The chemical problem at this site was how to cover a surface that mixes greasy and polar groups. A helical face bearing threonines, alanine, leucine and glutamate lies beside a loop that presents valine, phenylalanine and proline, with arginine close by. A binder has to bury the nonpolar parts without stranding charges or hydrogen-bonding groups. The target was a YdaS family helix-turn-helix protein from Asaia, possibly just one domain of it, and the binder was a 76-residue minibinder.

Target sequence: MKTFADMVKEHGGKQAVAALFGVSRSAVNKWCVSNRVPTTKAALIGETFNVDPHILRPDVFPNSILGGRK

Starting binder: MSEEEKLKLFEDLLRELIRLYKPFFRPRGMSAEEAVNELFKIIKQAAKELGIEISESLERKLREKGKERFEKEMSQ

Co-folded model of the target and the binder:
């Protein structure tokens, strides 16, 4: 499974990603080390990285892509 | 953090969540009450992580605004 650190690398590194989300580079580094993003940021991060927020925080966000009738 | 700032933060988050989960809510015919109940679990987790207390009056206001937004989104 791709880690948050991998996603950050794909999107230009910690400093570039920090600018995208309006947070410090230190905050992004902390999320990379913990492989965990804050609940308040997960929807925005998911939209930006084209990743379901369920992947970022499965303990909080139900899977929106797999939801459906069946 | 002021009550107004808390309201704006969590109202914005509710709006984002309603849009995100609209494809789940619409086919299931979920009521505004049911949808907001589910999404408020996410709101409470966010508040816990931020160390923000959501008073009874703030929760009531957020739930009302969430239901109004849900009805608006589902009418489109």

Every structure and every verdict on binding here came from prediction, not measurement.

At the start, binder helix 1 placed Leu17 and Tyr21 on target Phe61, Leu20 on Pro53, and Phe24 along Ser64 to Leu66. From helix 2, Ile42 and Gln45 met target Val60, while Ala46, Glu49 and Leu50 lay near Thr39 and Thr40. Each candidate was built on, and compared with, the best design so far, called the parent sequence.

Y21W+E49Q was predicted to be strongly deleterious, and gave no reliable bound structure. Binder Tyr21 had rested on target Phe61, and Glu49 had hydrogen-bonded to Thr39 and formed salt bridges with Arg36 and Arg57. Glutamine lacks that charge and tryptophan needs more room, so either could have been responsible.

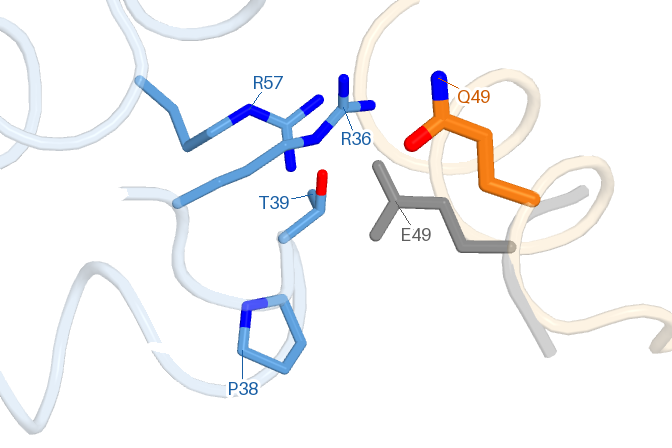
E49Q laid onto the parent's pose near target Arg36, Thr39 and Arg57, with the old side chain gray, the new one orange and target residues blue. These views use one predicted model apiece and draw its polar contacts as dashes; a bond that most other predictions lack is treated as absent in the text.

L13Y+L50Y brought a large predicted loss, again without a trustworthy pose. Binder Leu13 had grazed target Thr40, and Leu50 had packed against it. Two bulky phenol rings may have crowded that spot.

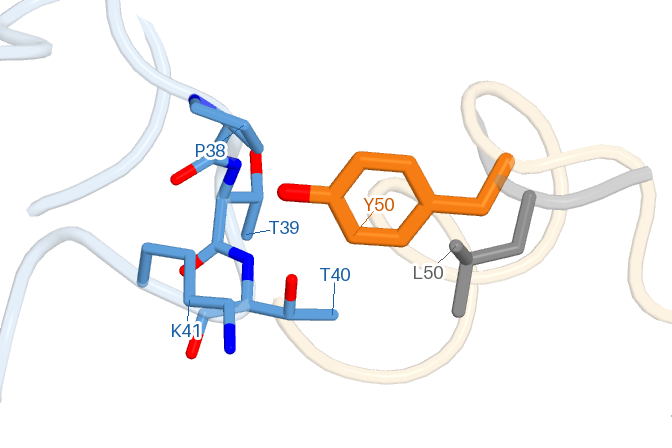
L50Y overlaid on the parent's pose beside target Thr39, Thr40 and Lys41.

E16L was computed to be favorable. Binder Glu16, in helix 1, had only brushed target Ala43, whereas leucine packed against Ala43 and Leu44. Binder Leu20 also gained contact with target Glu47, and Glu38 with Ile65. The likely explanation was that a hydrocarbon side chain suited this nonpolar patch better than a carboxylate, especially with the acidic Glu47 nearby. This candidate became the parent sequence.

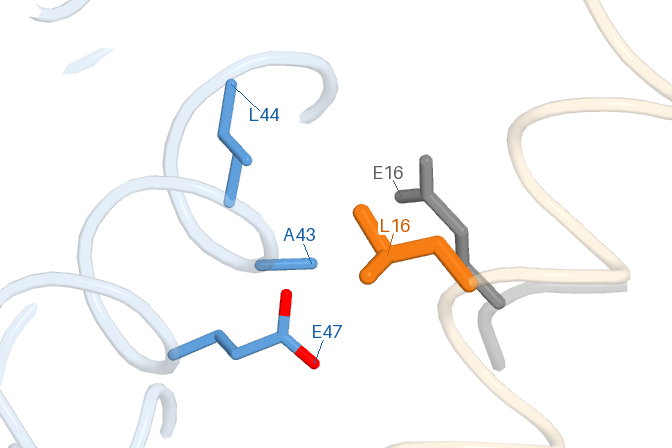
E16L with target Ala43, Leu44 and Glu47.

L9F+P27E produced a predicted gain. Neither helix 1 position had made steady contact before. Now Phe9 reached target Thr40, whose methyl group can pack against a ring, and Glu27 formed a salt bridge with target Arg69. Their contributions could not be separated, and both changes were carried forward.

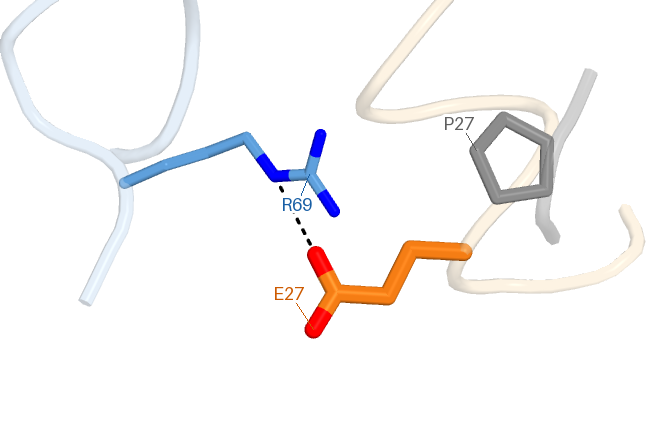
P27E and target Arg69.

I18F+P23A was predicted to be neutral. These helix 1 positions made no lasting contact with the target before or after, consistent with the unchanged outcome. The parent sequence stayed as it was.

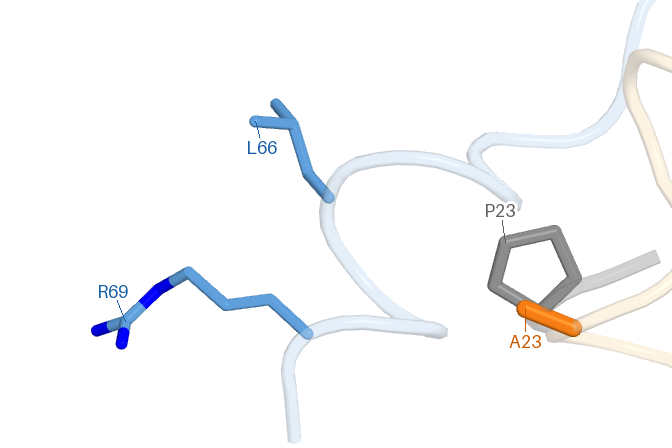
P23A with target Leu66 and Arg69.

For L13F+L50A, the computed effect was also neutral. Binder Leu13 had only skimmed target Thr40 and Ala43, while Phe13 packed on both and on Thr39. Meanwhile, shortening Leu50 removed its light touch on Thr40. A gain and a loss may have canceled, or both may have mattered little. Neither change was kept.

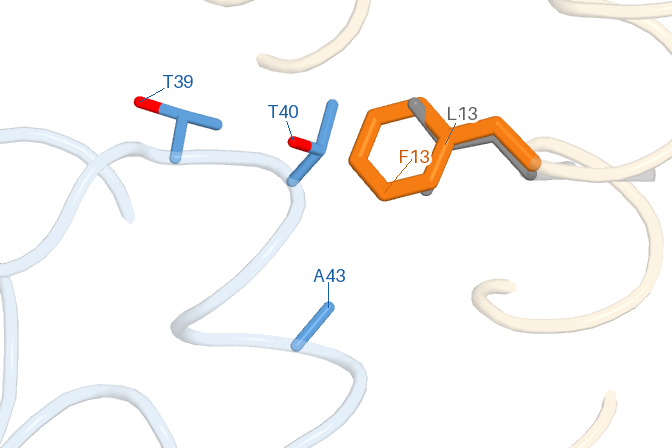
L13F beside target Thr39, Thr40 and Ala43.

L13F+E38M was predicted to be beneficial. Phe13 again turned glancing contacts into packing on target Thr40 and Ala43. In helix 2, Glu38 had no steady partner in this parent, but Met38 lay against target Pro62, a reasonable match between a flexible nonpolar chain and the proline ring. The contrast with the previous candidate hinted at a role for methionine, though Leu50 also differed between them. Both changes entered the parent sequence.

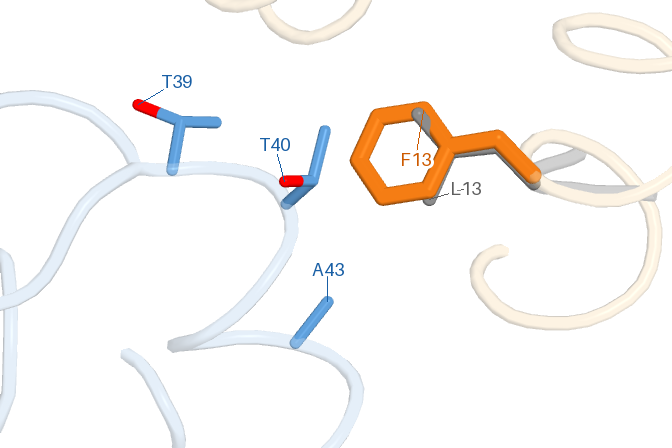
L13F with target Thr39, Thr40 and Ala43.

F13Y+L16E was computed to be unfavorable. Tyr13 kept Thr40 and added a hydrogen bond to the backbone of target Thr39, but no longer packed on Ala43. Binder Leu16 had covered Ala43, Leu44 and Glu47, whereas the restored glutamate just grazed Ala43. Binder Arg19 lost its salt bridge to Glu47, and Leu20 lost Ala43 and Glu47. This fitted the earlier result at position 16, although the tyrosine's share remained unknown.

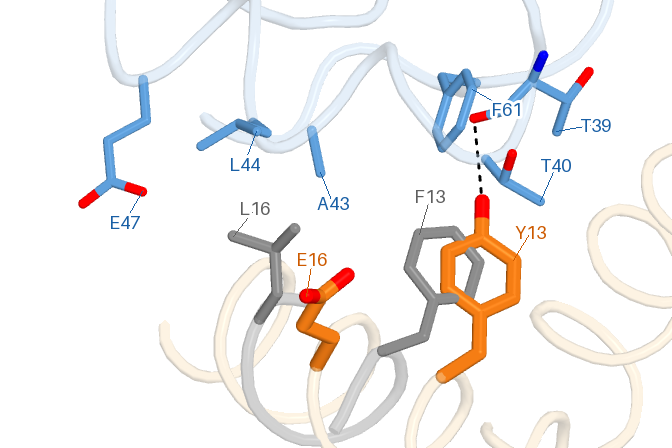
F13Y+L16E among target Thr39, Thr40, Ala43, Leu44 and Glu47.

A large loss was predicted for E27I+E49D. Binder Glu27 no longer held a steady contact in this parent, and isoleucine there touched target Gly68. Asp49 retained glutamate's hydrogen bonds to the side chain and backbone of Thr39 and its salt bridge to Arg57, losing only the packing on Thr39. Being one methylene shorter may have strained those interactions, but the contacts alone did not explain so large a drop.

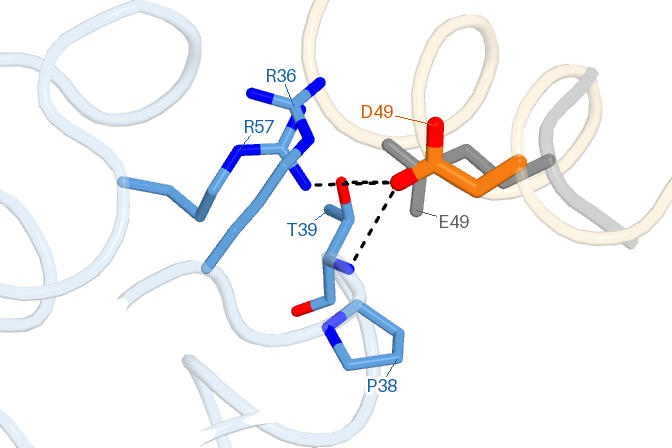
E49D near target Arg36, Thr39 and Arg57.

E49I alone was computed to be highly unfavorable, and no dependable complex emerged. Isoleucine could replace neither the hydrogen bonds to target Thr39 nor the salt bridge to Arg57. This single change supported the view that binder Glu49 anchored helix 2 at a polar part of the site.

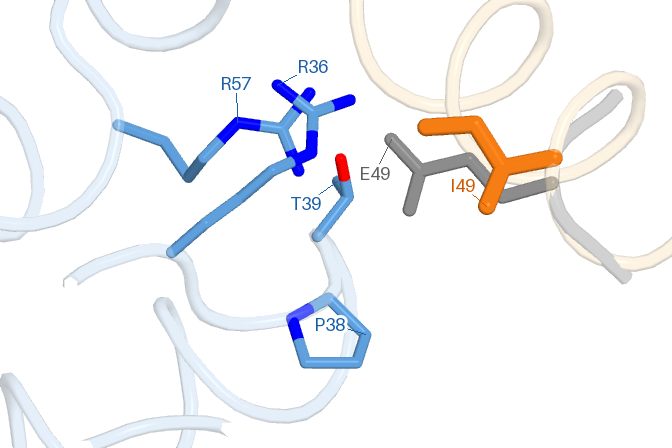
E49I placed on the parent's pose, with target Arg36, Thr39 and Arg57.

With L16Y+L17S, predicted binding fell sharply. Tyr16 gave up leucine's packing on target Ala43 and Leu44 and kept only a faint contact with Glu47. Ser17 lost the light touches that Leu17 had made on Ala43 and Phe61. Binder Leu20 also left Glu47, although Leu50 gained packing on Thr40. The middle of helix 1 appeared to have lost much of its nonpolar fit.

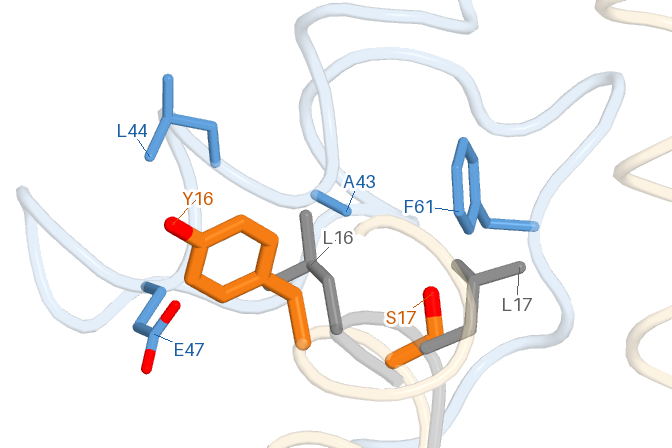
L16Y+L17S opposite target Ala43, Leu44, Glu47 and Phe61.

Y21L+E49D was predicted to be strongly deleterious. Binder Tyr21 had packed on target Phe61 and Pro62 and hydrogen-bonded to the Pro62 backbone. Leucine, with neither ring nor hydroxyl, met Ile65 instead, and binder Phe24 shifted from Ser64 to Pro62. Asp49 again kept the polar contacts without packing on Thr39. Since both aspartate candidates fared badly, that change was suspect, and the cost of losing Tyr21 could not be isolated.

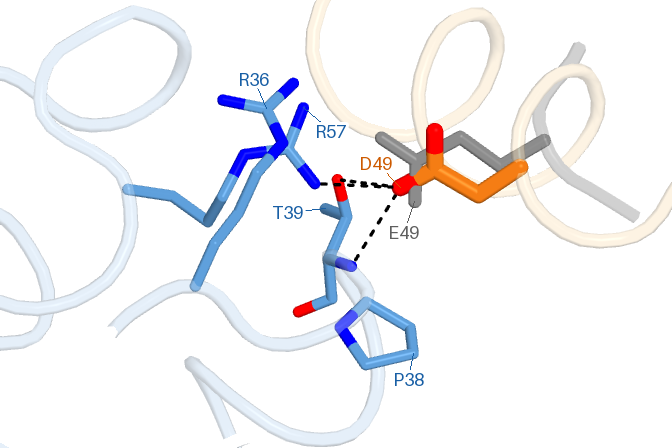
E49D with target Pro38, Thr39 and Arg57.

L20F+M38Q gave a large predicted loss. Binder Leu20 had sat on target Ala43 and Glu47, but the larger phenylalanine lay against Pro53 instead, and Leu16 lost Leu44. The more polar Gln38 did not maintain methionine's contact with Pro62. Packing was thus disturbed on both binder helices, and either change might have dominated.

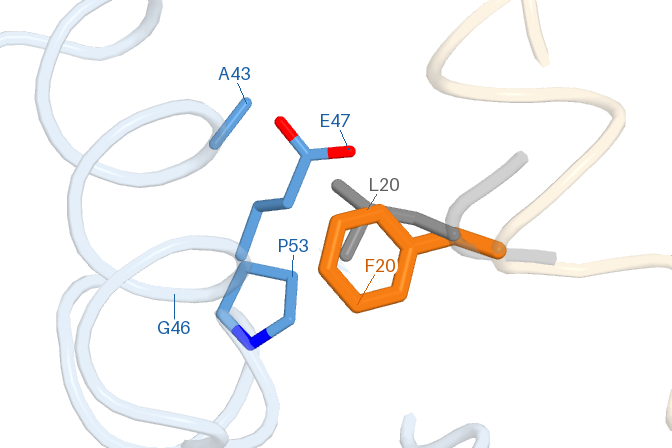
L20F among target Ala43, Gly46, Glu47 and Pro53.

On its own, L16Y was computed to be very unfavorable. Tyrosine packed on target Ala43 and hydrogen-bonded to its backbone, but surrendered Leu44 and Glu47. The salt bridge from binder Arg19 disappeared, as did Leu20's contacts with Ala43 and Glu47. New packing of Leu17 on Phe61 and Leu20 on Ser64 did not compensate. The ring was probably too large to let helix 1 sit as it had with leucine.

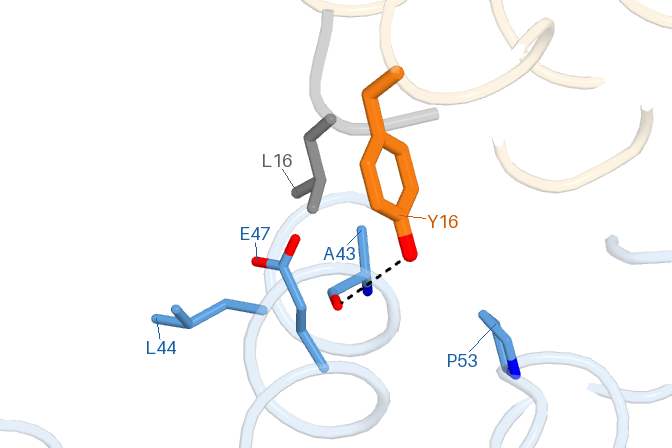
L16Y with target Ala43, Leu44, Glu47 and Pro53.

I42D+Q45F led to a severe predicted loss, with no credible bound arrangement. Binder Ile42 had covered target Val60 and Phe61, and Gln45 had leaned on Val60. A carboxylate is costly to bury against such nonpolar residues, though the added bulk at position 45 could also have interfered.

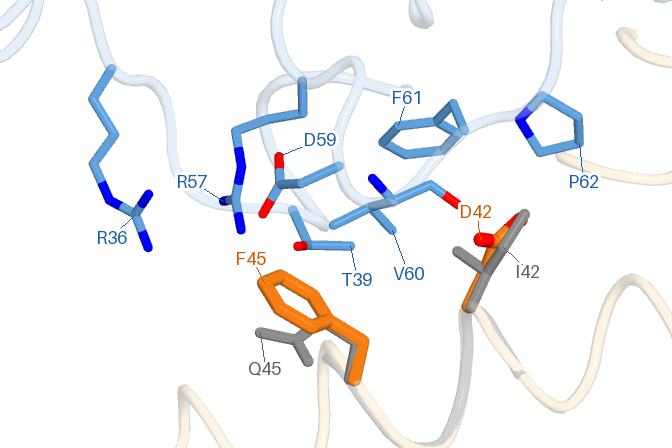
I42D+Q45F superimposed on the parent's pose near target Arg57, Val60 and Phe61.

F24L came out neutral in the prediction. Binder Phe24 had packed on target Ser64, while leucine only brushed Ser64 and Ile65. That edge of the interface apparently did not require an aromatic ring. The parent sequence retained phenylalanine.

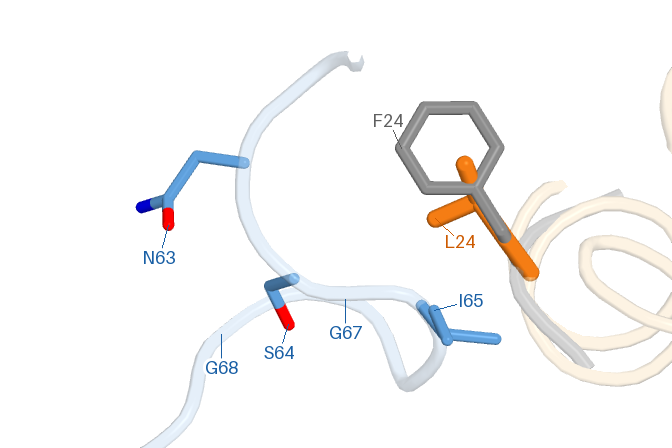
F24L beside target Asn63, Ser64 and Ile65.

I42M+Q45W was predicted to be markedly deleterious. Met42 preserved the contacts with target Val60 and Phe61 and added Pro62, and Trp45 still met Val60. Farther away, however, binder Leu16 lost Leu44 and Phe24 lost Ser64. The longer and bulkier side chains on helix 2 may have shifted the whole binder, so that extra local contact came with a poorer overall fit.

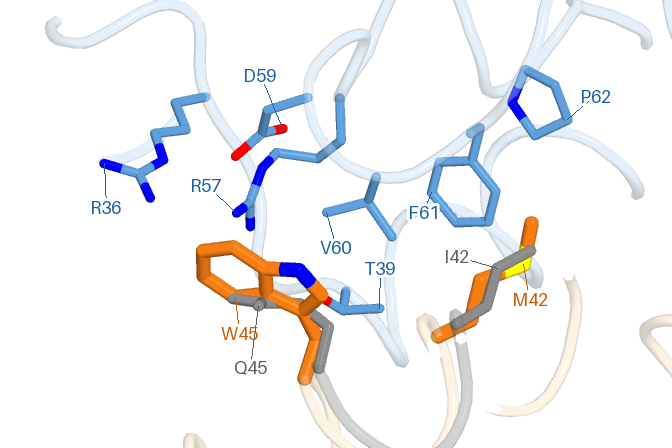
I42M+Q45W against target Val60, Phe61 and Pro62.

L16H+F24T was computed to be strongly unfavorable. His16 packed on target Ala43 and hydrogen-bonded to Glu47 but lost Leu44. Thr24 traded Ser64 for packing and a backbone hydrogen bond at Ile65. Binder Phe13 gained Thr39 and Pro23 gained Ile65, yet Phe13 and Leu20 both left Ala43, and the Arg19 salt bridge broke. The disruption resembled that seen with other replacements of Leu16, although threonine may have contributed.

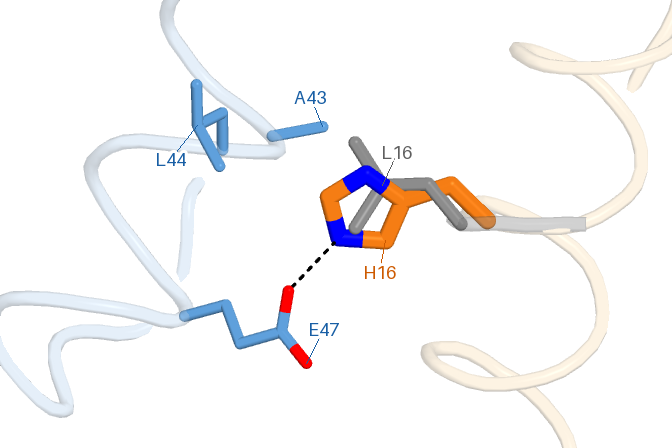
L16H with target Ala43, Leu44 and Glu47.

The best design overall was the parent sequence that emerged from L13F+E38M, carrying L9F+L13F+E16L+P27E+E38M relative to the start. It was predicted to bind far better than the starting binder, and its interface was modeled with confidence.

Final binder: MSEEEKLKFFEDFLRLLIRLYKPFFRERGMSAEEAVNMLFKIIKQAAKELGIEISESLERKLREKGKERFEKEMSQ

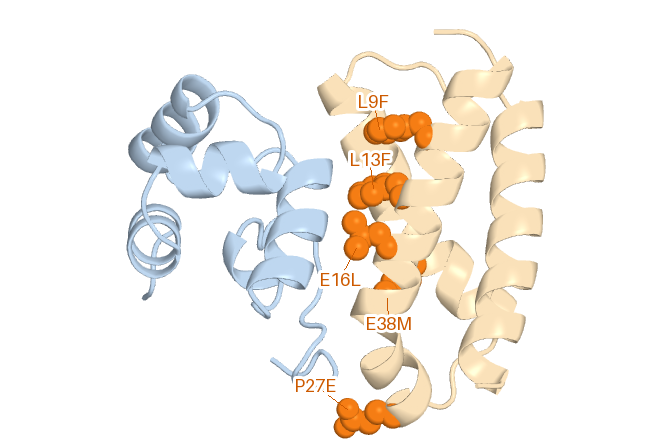
The final complex, with the target pale blue, the binder pale orange and side chains that differ from the start shown as orange spheres.

Along the target's helical face, the predictions favored nonpolar side chains of the appropriate size. The clearest case was binder Leu16 over Ala43, Leu44 and Glu47, where candidates carrying glutamate, tyrosine or histidine all did worse. Around it, Phe9 and Phe13 covered Thr40, Leu20 met Ala43 and Glu47, and Arg19 paired with Glu47. At the target loop, the favored arrangement put Tyr21 on Phe61 and Pro62, Met38 on Pro62, Ile42 on Val60 and Phe61, and Gln45 on Val60, although those positions were only changed in pairs. Between the two patches, target Thr39 and Arg57 were best served by binder Glu49, which offered both negative charge and reach.

The predictions tolerated the changes tried at binder positions 18 and 23, and leucine at 24. They argued against shortening or neutralizing Glu49, placing charge against the nonpolar patches, and adding large rings at 16 or, less certainly, 20 and 45. New hydrogen bonds did not make up for lost packing along helix 1.